# Fitting an antibody to a charged surface of SdhE

How can a binder grip a surface crowded with arginines? Their charged tips are costly to pull out of water, and at this site they share the space with acidic side chains and a tryptophan. That was the problem posed by the FAD assembly factor SdhE from Stenotrophomonas.

The target sequence: MDEATELKRIRWRSRRGMRELDRLFDRYLDHAWATAPTAERAVFLRMLDCEDDKLWRWSMGYEECPDVELVALLRKIAAMPA

The starting antibody Fv: VH: QVQLQESGPGLVKPSETLSLTCTVSGGSISKDTYYWGWIRQPPGKGLEWIGSIYRTEDIDYNPSLKSRVTISVDTSKNQFSLKMNSMTAADTAVYYCARLILIRDPKDSGVLLLYVDYWGQGTLVTVSS VL: QSALTQPPSVSGAPGQRVAISCTGSSADIGDDYGVHWYQQLPRTAPKLLIYGSNNRASGVPDRFSGSQSGTSASLVITGLQPEDEADYFCQSFDFIDDRVVFGTGTKVTVL

In silico complex, binder last:
Amino acid sequence: MDEATELKRIRWRSRRGMRELDRLFDRYLDHAWATAPTAERAVFLRMLDCEDDKLWRWSMGYEECPDVELVALLRKIAAMPA
Amino acid sequence: QVQLQESGPGLVKPSETLSLTCTVSGGSISKDTYYWGWIRQPPGKGLEWIGSIYRTEDIDYNPSLKSRVTISVDTSKNQFSLKMNSMTAADTAVYYCARLILIRDPKDSGVLLLYVDYWGQGTLVTVSS
Amino acid sequence: QSALTQPPSVSGAPGQRVAISCTGSSADIGDDYGVHWYQQLPRTAPKLLIYGSNNRASGVPDRFSGSQSGTSASLVITGLQPEDEADYFCQSFDFIDDRVVFGTGTKVTVL
């Protein structure tokens, strides 16, 4: 599967039915994915397996995320342009 | 309980524009996290997805129809609509409005599911001179 | 492939087992995408039967089951009954063309 097709597959996989989370994931895919290291891409893919309510609470600071790699990635995404 | 009701003309002349409206009761287009869409079925044939809208903002169209289809929402009436330009005899079909849901499979969270959980009754649109 | 491929018809006697195949490409059917099944009785709207990995819609009897492997999916009806005579459609999502894709449809005849 080539890189463009893989990105389409990942973008489909990132859809949540919550606009706020969809925008969070689109920000990363638009700004970072193409040049991201393999290790960071792996963290992003693991983030996609998290439950929506957990991701939302972690992204808003309502709950502390126990996964330090997810925390670092969420902070990186928050610093990206909309 | 969500209910979907199509309304619009049953007869359209060739080259004219089809305009259909779906009225939603028992749910909210603007507040609920569902896709609201249009699907058609030519008589005796299969189903073809036309397009869908997420809440009021994100519209997806079937690429084969995209150039002549517009989906819109009227939140004050809790309705969504289909306009299809340049109708031909090939567009004769039963038109359904639909609610689609996007979830992760409860038995396998690595699998995404996008499916129709509610269908309208359907309305036959005939394109004839 | 613009539509998922299904056999045009299958038949069985009451009490028998029938299976309906649904075949697509890796863009349509794969490990990340669920396949769904709809029943359409004559002159009615389709209704949801099975979604994803064998999840039955409310009110659907357990004699209906679904499975998926590779680029294919299958609907199985055991204990076939006269009221099962209908058209059956599979459905998935094509992530290359970003569209909802239906199968060609299968007519089930109860002999």

Every structure and change in binding here was predicted; none was measured. Numbering runs sequentially along each chain and follows no antibody scheme. Antibody residues are marked heavy or light, and unmarked residues are the target's. Each candidate was built on, and compared with, the best design so far, which we will call the baseline.

## Heavy L112I

The first substitution swapped heavy Leu112, in CDR-H3, for its isomer. The starting antibody had no reliable placement on the target, so the leucine's partners were unknown. The candidate ranked about the same and was not kept. It could not be placed reliably either.

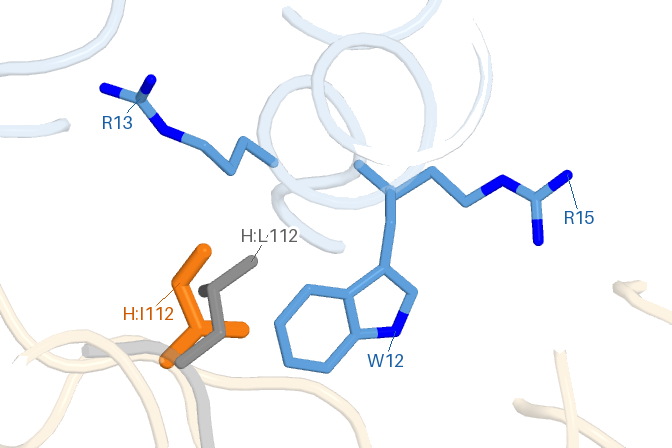
Heavy L112I, with the old side chain gray, the new one orange, and target Trp12, Arg13 and Arg15 blue. Each close-up shows one of several predicted models, with close polar atoms joined by dashes; some don't hold up in repeat predictions, and the text doesn't count them.

## Light F95L

In CDR-L3, light Phe95, whose contacts were also unknown, became leucine. The calculation had no real preference, and the start remained the baseline. With the binding mode still unsettled, this said little about the ring.

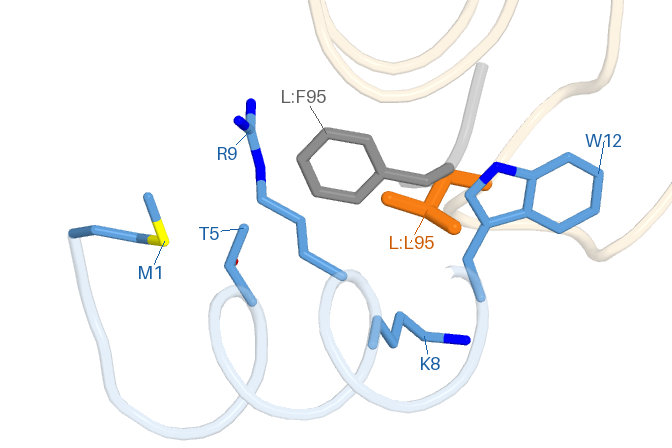
Light F95L beside target Lys8, Arg9 and Trp12.

## Heavy Y54R + R55K

Next, two CDR-H2 neighbours with no established partners changed together, heavy Tyr54 to arginine and heavy Arg55 to lysine. This candidate ranked better and became the baseline.

Now there was an interface to read. Heavy Arg54 formed a salt bridge with Asp22 and hydrogen-bonded to the Arg16 backbone, while heavy Lys55 sat near the like charge of Arg19. The new arginine seemed the likelier anchor, although neither substitution was tested alone.

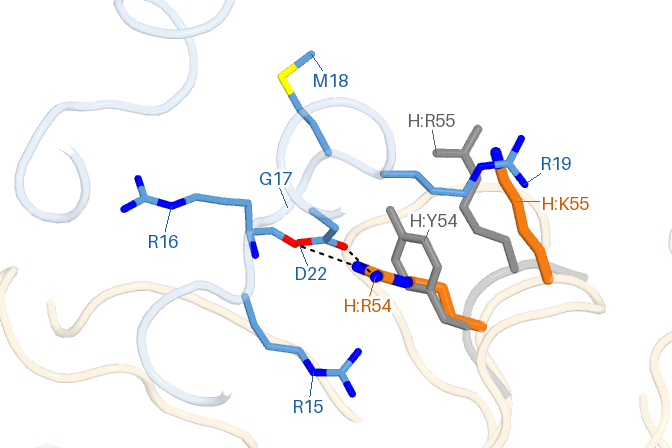
Heavy Y54R + R55K with target Arg16, Arg19 and Asp22.

## Heavy L102V + heavy L112Y + light F95M

Three packing residues changed at once. In CDR-H3, heavy Leu102 had rested against Arg15, and heavy Leu112 against Trp12 and Arg15; light Phe95 had covered Lys8, Arg9 and Trp12. The calculation strongly disfavored the combination, which had no dependable binding mode. Disrupted packing was a plausible cause, but no single substitution could be blamed.

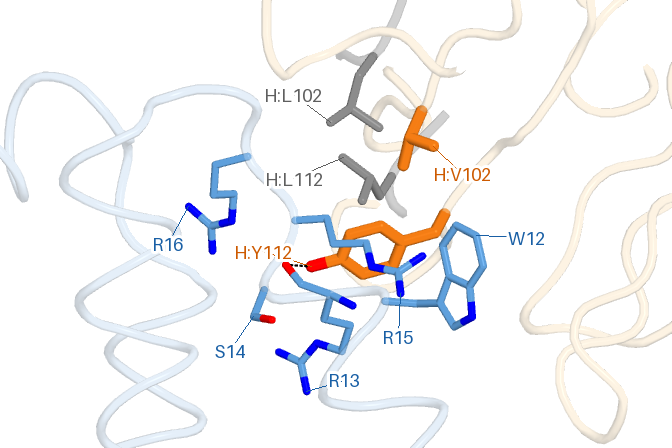
Heavy L102V + L112Y near target Trp12, Arg15 and Arg16.

## Heavy D32S

Heavy Asp32, in CDR-H1, had hydrogen-bonded to the Arg19 backbone while lying near the negative Glu20. With serine there, the antibody was expected to be a weaker binder. Serine bonded to the Gly17 backbone instead. Apparently, relief from repulsion did not make up for what the shorter side chain gave up at Arg19.

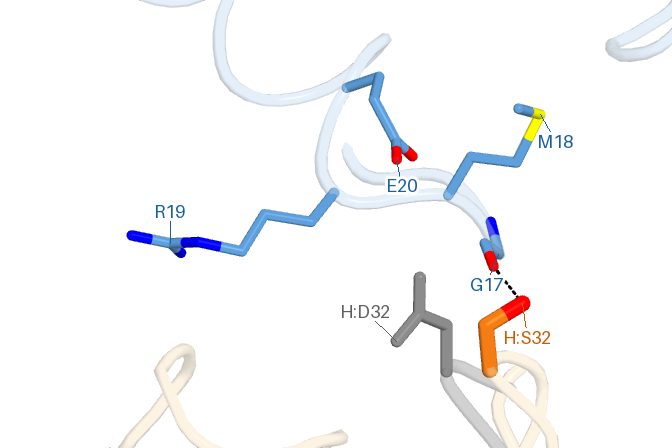
Heavy D32S beside target Gly17, Arg19 and Glu20.

## Heavy L102F + G110F

Phenylalanines replaced heavy Leu102, which had leaned on Arg15, and heavy Gly110, which had only grazed Asp49. The pair ranked worse, and the antibody could no longer be placed with confidence. One ring or both may have crowded CDR-H3, or the loop may have needed glycine's flexibility.

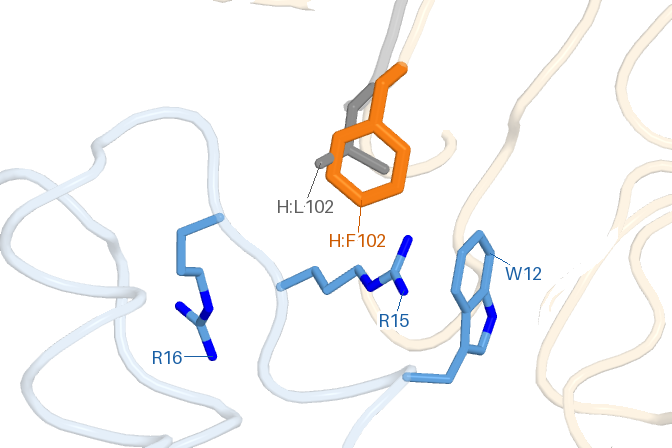
Heavy L102F with target Trp12, Arg15 and Arg16.

## Light F95Y

This substitution added a hydroxyl to light Phe95, the ring lying across Lys8, Arg9 and Trp12. The ranking was essentially unchanged, so the baseline stood. Tyrosine met the same residues, suggesting that the ring did the work and the hydroxyl was simply tolerated.

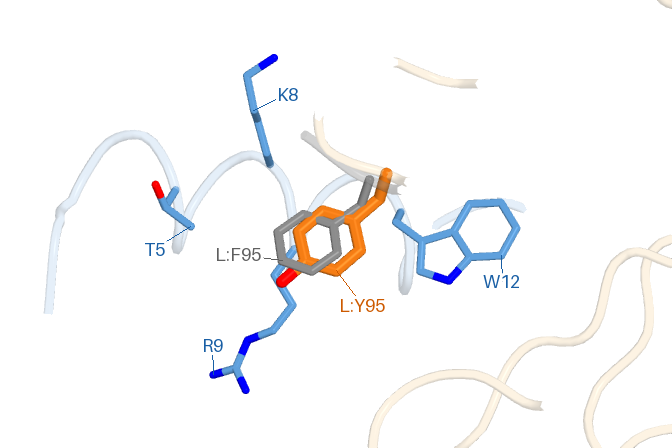
Light F95Y against target Lys8, Arg9 and Trp12.

## Heavy R54P + L112N

Proline replaced heavy Arg54, the partner of Asp22 and the Arg16 backbone, and asparagine replaced heavy Leu112, which had touched Trp12 and Arg15. The candidate ranked about level with the baseline and was set aside.

Proline made no lasting contact, and heavy Glu57 lost a salt bridge to Arg23. However, heavy Asn112 hydrogen-bonded to the backbones of Trp12 and Arg15 and packed against Trp12 and Arg13, while heavy Leu102 and heavy Arg104 reached Arg16. Gains in one loop may have offset losses in the other.

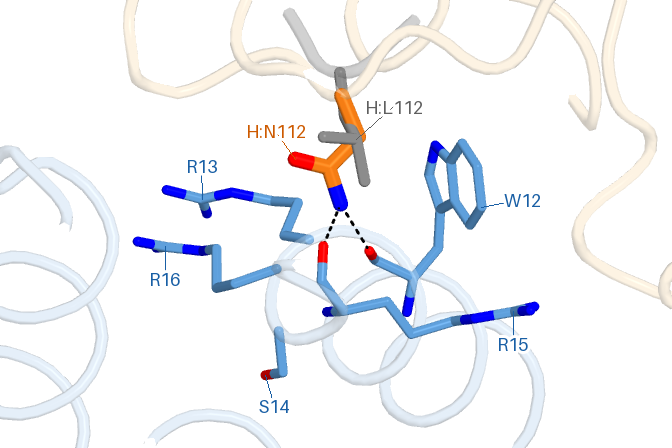
Heavy L112N with target Trp12, Arg13 and Arg15.

## Light F93D

Light Phe93, in CDR-L3, had pressed against Trp12. Aspartate in its place ranked far worse and left no trustworthy model of the complex. An acid might seem suited to so basic a site, but this position faced a tryptophan, where losing a ring and burying a charge was probably costly.

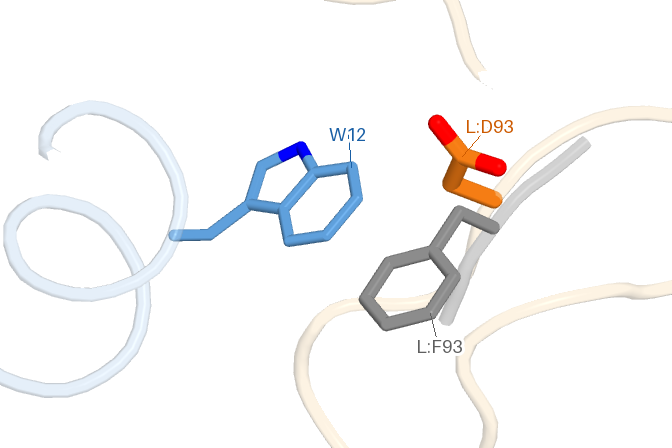
Light F93D next to target Trp12.

## Light I96N

Light Ile96 had touched Thr5 and used its backbone to hydrogen-bond with Lys8. The asparagine version was expected to be a much weaker binder, and its position on the target was uncertain. Since asparagine offers the same backbone groups, lost nonpolar packing or an altered loop shape seemed the likely cause.

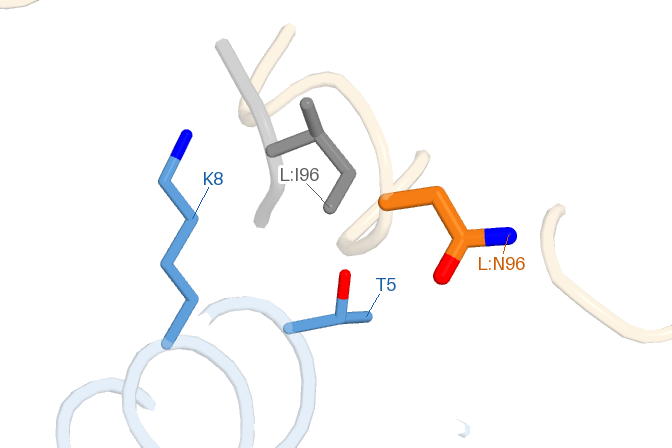
Light I96N with target Thr5 and Lys8.

## Heavy D32Y

Heavy Asp32, still bonded to the Arg19 backbone and close to Glu20, now became tyrosine. The calculation favored it, giving a new baseline.

The ring lay along Gly17, Met18, Arg19 and Asp22, and the tyrosine hydrogen-bonded to Asp22. Heavy Tyr35 also gained a hydrogen bond to Arg15. Serine had removed the same charge and ranked worse, so the benefit probably came from tyrosine's reach and broad surface.

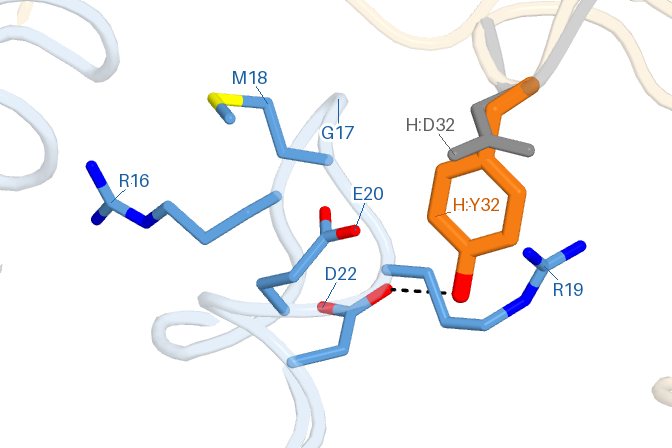
Heavy D32Y beside target Gly17, Met18, Arg19 and Asp22.

## Heavy D60E

Heavy Asp60, in CDR-H2, had only brushed Arg15. Lengthened by one methylene, it ranked worse. Glutamate found no stable partner, and Arg15 lost both its hydrogen bond from heavy Tyr35 and its salt bridge with light Asp98. The longer acid seemed to disturb the network around that arginine.

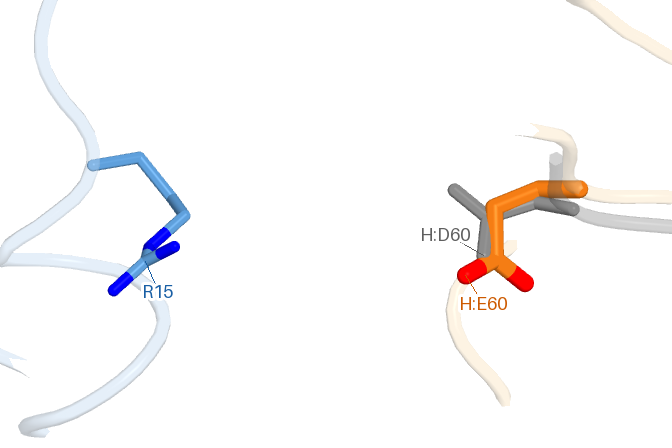
Heavy D60E near target Arg15.

## Light F95D

Aspartate replaced light Phe95 where the ring had met Lys8, Arg9 and Trp12. This candidate was heavily disfavored, with no clear binding mode. Despite the positive neighbours, the position apparently called for a broad surface against the tryptophan and the hydrocarbon stems of the basic side chains.

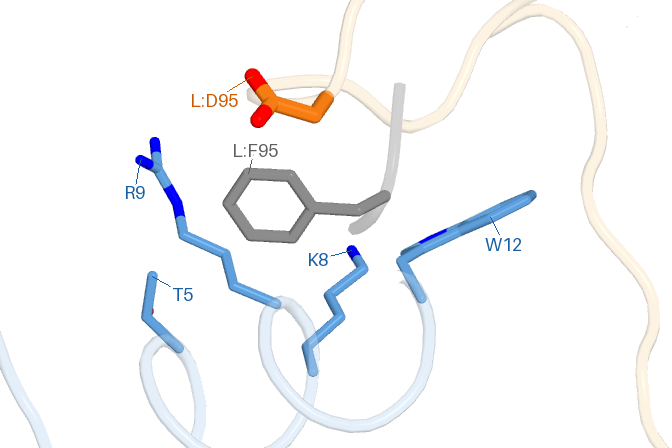
Light F95D with target Lys8, Arg9 and Trp12.

## Heavy K55G + light Y33T + light F95Y

Heavy Lys55 had been close to the positive Arg19, light Tyr33 of CDR-L1 had touched Trp12, and light Phe95 had spanned Lys8, Arg9 and Trp12. Together the substitutions ranked better, and all three were carried forward.

The heavy Gly55 backbone hydrogen-bonded to Arg19, which also gained a salt bridge from heavy Asp58. Both light positions kept their partners, although heavy Glu57 stopped packing against Arg19 and heavy Leu114 against Trp12. Light F95Y alone had been neutral, so relieved repulsion at Arg19 was an attractive explanation, but it was never isolated.

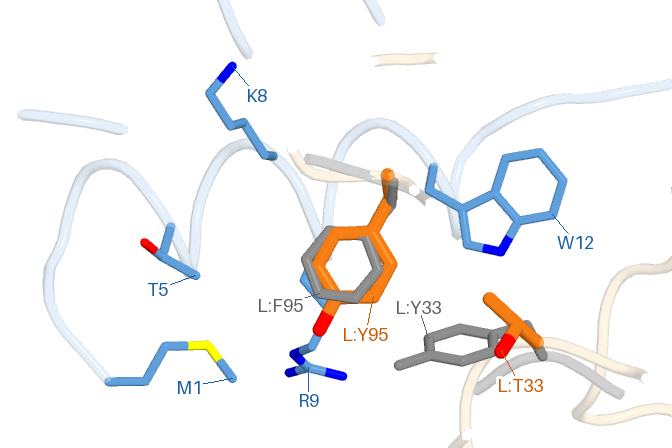
Light Y33T + F95Y near target Lys8, Arg9 and Trp12.

## Light F93V + Y95Q

Two rings were replaced: light Phe93, then against Trp12 and Arg15, and light Tyr95, against Lys8, Arg9 and Trp12. The result ranked far worse. Valine retained only Trp12, and glutamine lost Lys8. Packing also vanished between heavy Leu102 and Trp12, light Asp32 and Arg9, and light Ile96 and Thr5. The two smaller side chains appeared to loosen the whole patch.

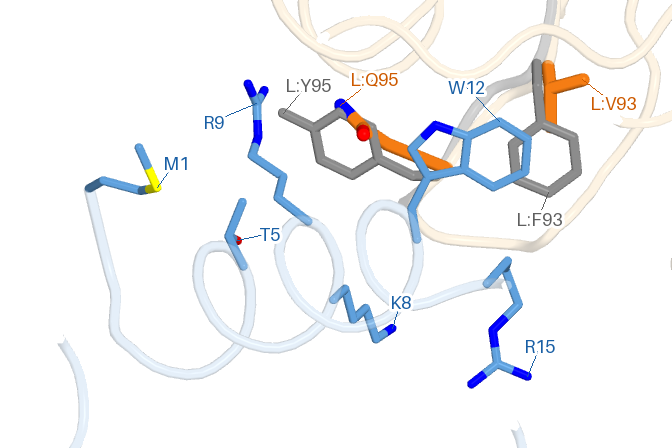
Light F93V + Y95Q with target Lys8, Arg9, Trp12 and Arg15.

## Heavy R104Q

Heavy Arg104, in CDR-H3, had hydrogen-bonded to the Arg13 backbone while holding its charge near Arg16. With glutamine, the antibody was expected to be a stronger binder, and it became the baseline.

Glutamine bonded to the backbones of Cys50 and Asp52. Heavy Asp60 gained a salt bridge to Arg15, heavy Leu102 reached Arg16, and heavy Ser109 bonded to the Asp49 backbone, though heavy Asp58 lost its bridge to Arg19. A neutral amide likely preserved hydrogen bonding without the repulsion.

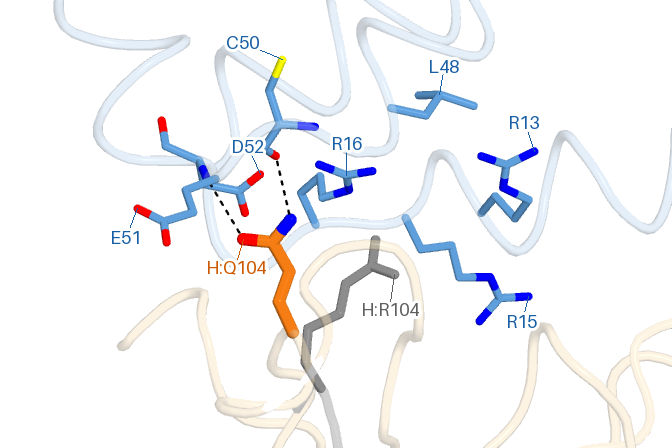
Heavy R104Q among target Arg13, Arg16, Cys50 and Asp52.

## Heavy T33S + L102A

This candidate trimmed heavy Thr33, marginally in contact with Gly17, and heavy Leu102, by now nestled against Trp12, Arg15 and Arg16. The calculation disfavored it by a wide margin. Serine still skimmed Gly17, but alanine held no steady contact, and heavy Tyr32 lost its packing with Gly17. The missing leucine was the likelier cause, although the pair could not prove it.

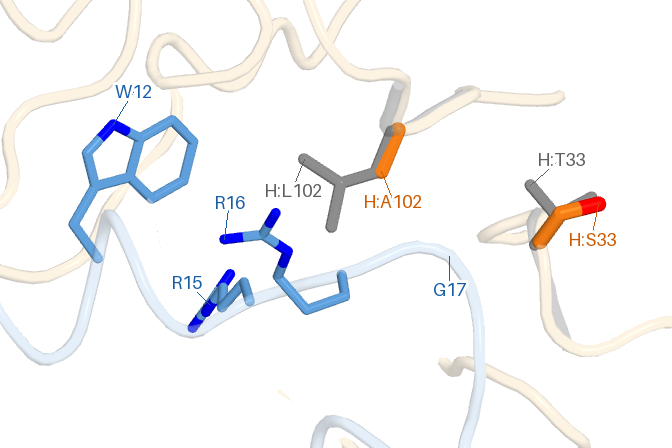
Heavy T33S + L102A with target Trp12, Arg15, Arg16 and Gly17.

## Heavy L112I + light F93L

Heavy Leu112 had packed against Trp12, Arg13 and Arg15, and light Phe93 against Trp12. With isoleucine and leucine respectively, the candidate ranked better and was kept.

Heavy Ile112 touched Trp12, Arg13 and Arg16, and its backbone hydrogen-bonded to Trp12. Light Leu93 stayed on Trp12, and light Ile96 gained packing with Lys8. Meanwhile, light Asp32 lost a salt bridge to Arg13, and light Thr33 left Trp12. Heavy L112I had made no difference at the start, so either its surroundings now suited it or the gain involved light F93L.

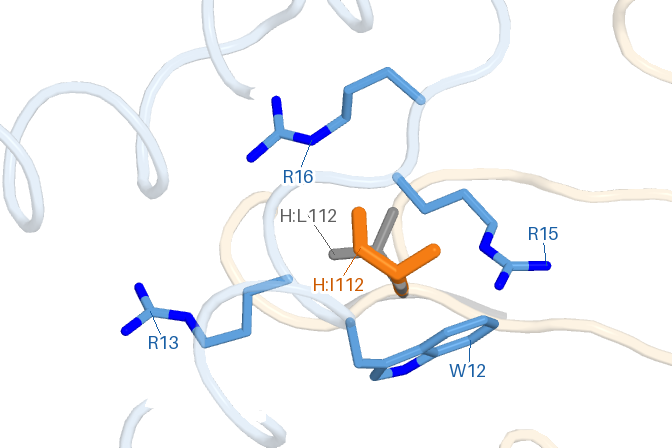
Heavy L112I with target Trp12, Arg13, Arg15 and Arg16.

## What this target wants from a binder

That last candidate was the best overall. It ranked far better than the start and had a confidently predicted interface, carrying heavy D32Y + Y54R + R55G + R104Q + L112I and light Y33T + F93L + F95Y.

Its sequence: VH: QVQLQESGPGLVKPSETLSLTCTVSGGSISKYTYYWGWIRQPPGKGLEWIGSIRGTEDIDYNPSLKSRVTISVDTSKNQFSLKMNSMTAADTAVYYCARLILIQDPKDSGVILLYVDYWGQGTLVTVSS VL: QSALTQPPSVSGAPGQRVAISCTGSSADIGDDTGVHWYQQLPRTAPKLLIYGSNNRASGVPDRFSGSQSGTSASLVITGLQPEDEADYFCQSLDYIDDRVVFGTGTKVTVL

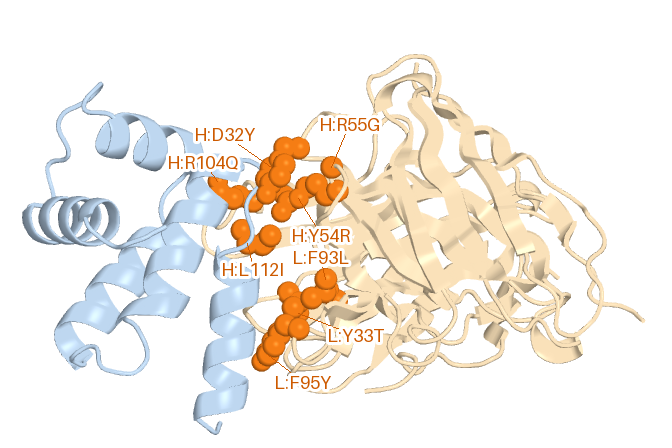
The whole final complex, with the target pale blue, the antibody pale orange, and side chains that differ from the start as orange spheres.

The predictions favored nonpolar cover for Trp12 and the neighbouring basic side chains. That meant leucine at heavy 102, phenylalanine or leucine at light 93, an aromatic ring at light 95, and isoleucine at light 96 by Thr5 and Lys8. Heavy Ile112 and heavy Leu114 completed the patch, although asparagine at heavy 112 was tolerated in one pairing.

Around that core, they favored tyrosine at heavy 32 and neutral glutamine at heavy 104. Arginine at heavy 54, facing Asp22, and glycine at heavy 55 were favored within combinations. Light Asp32 paired with Arg9, while heavy Asp60 and light Asp98 paired with Arg15.

They disfavored acids in place of the light-chain rings, asparagine at light 96, serine at heavy 32, a longer acid at heavy 60, and every combination that resized heavy Leu102. Positive charges close to Arg16 or Arg19 also seemed best avoided. On this basic surface, the predicted value of a charge depended on its immediate partner, and an acid was no substitute for packing.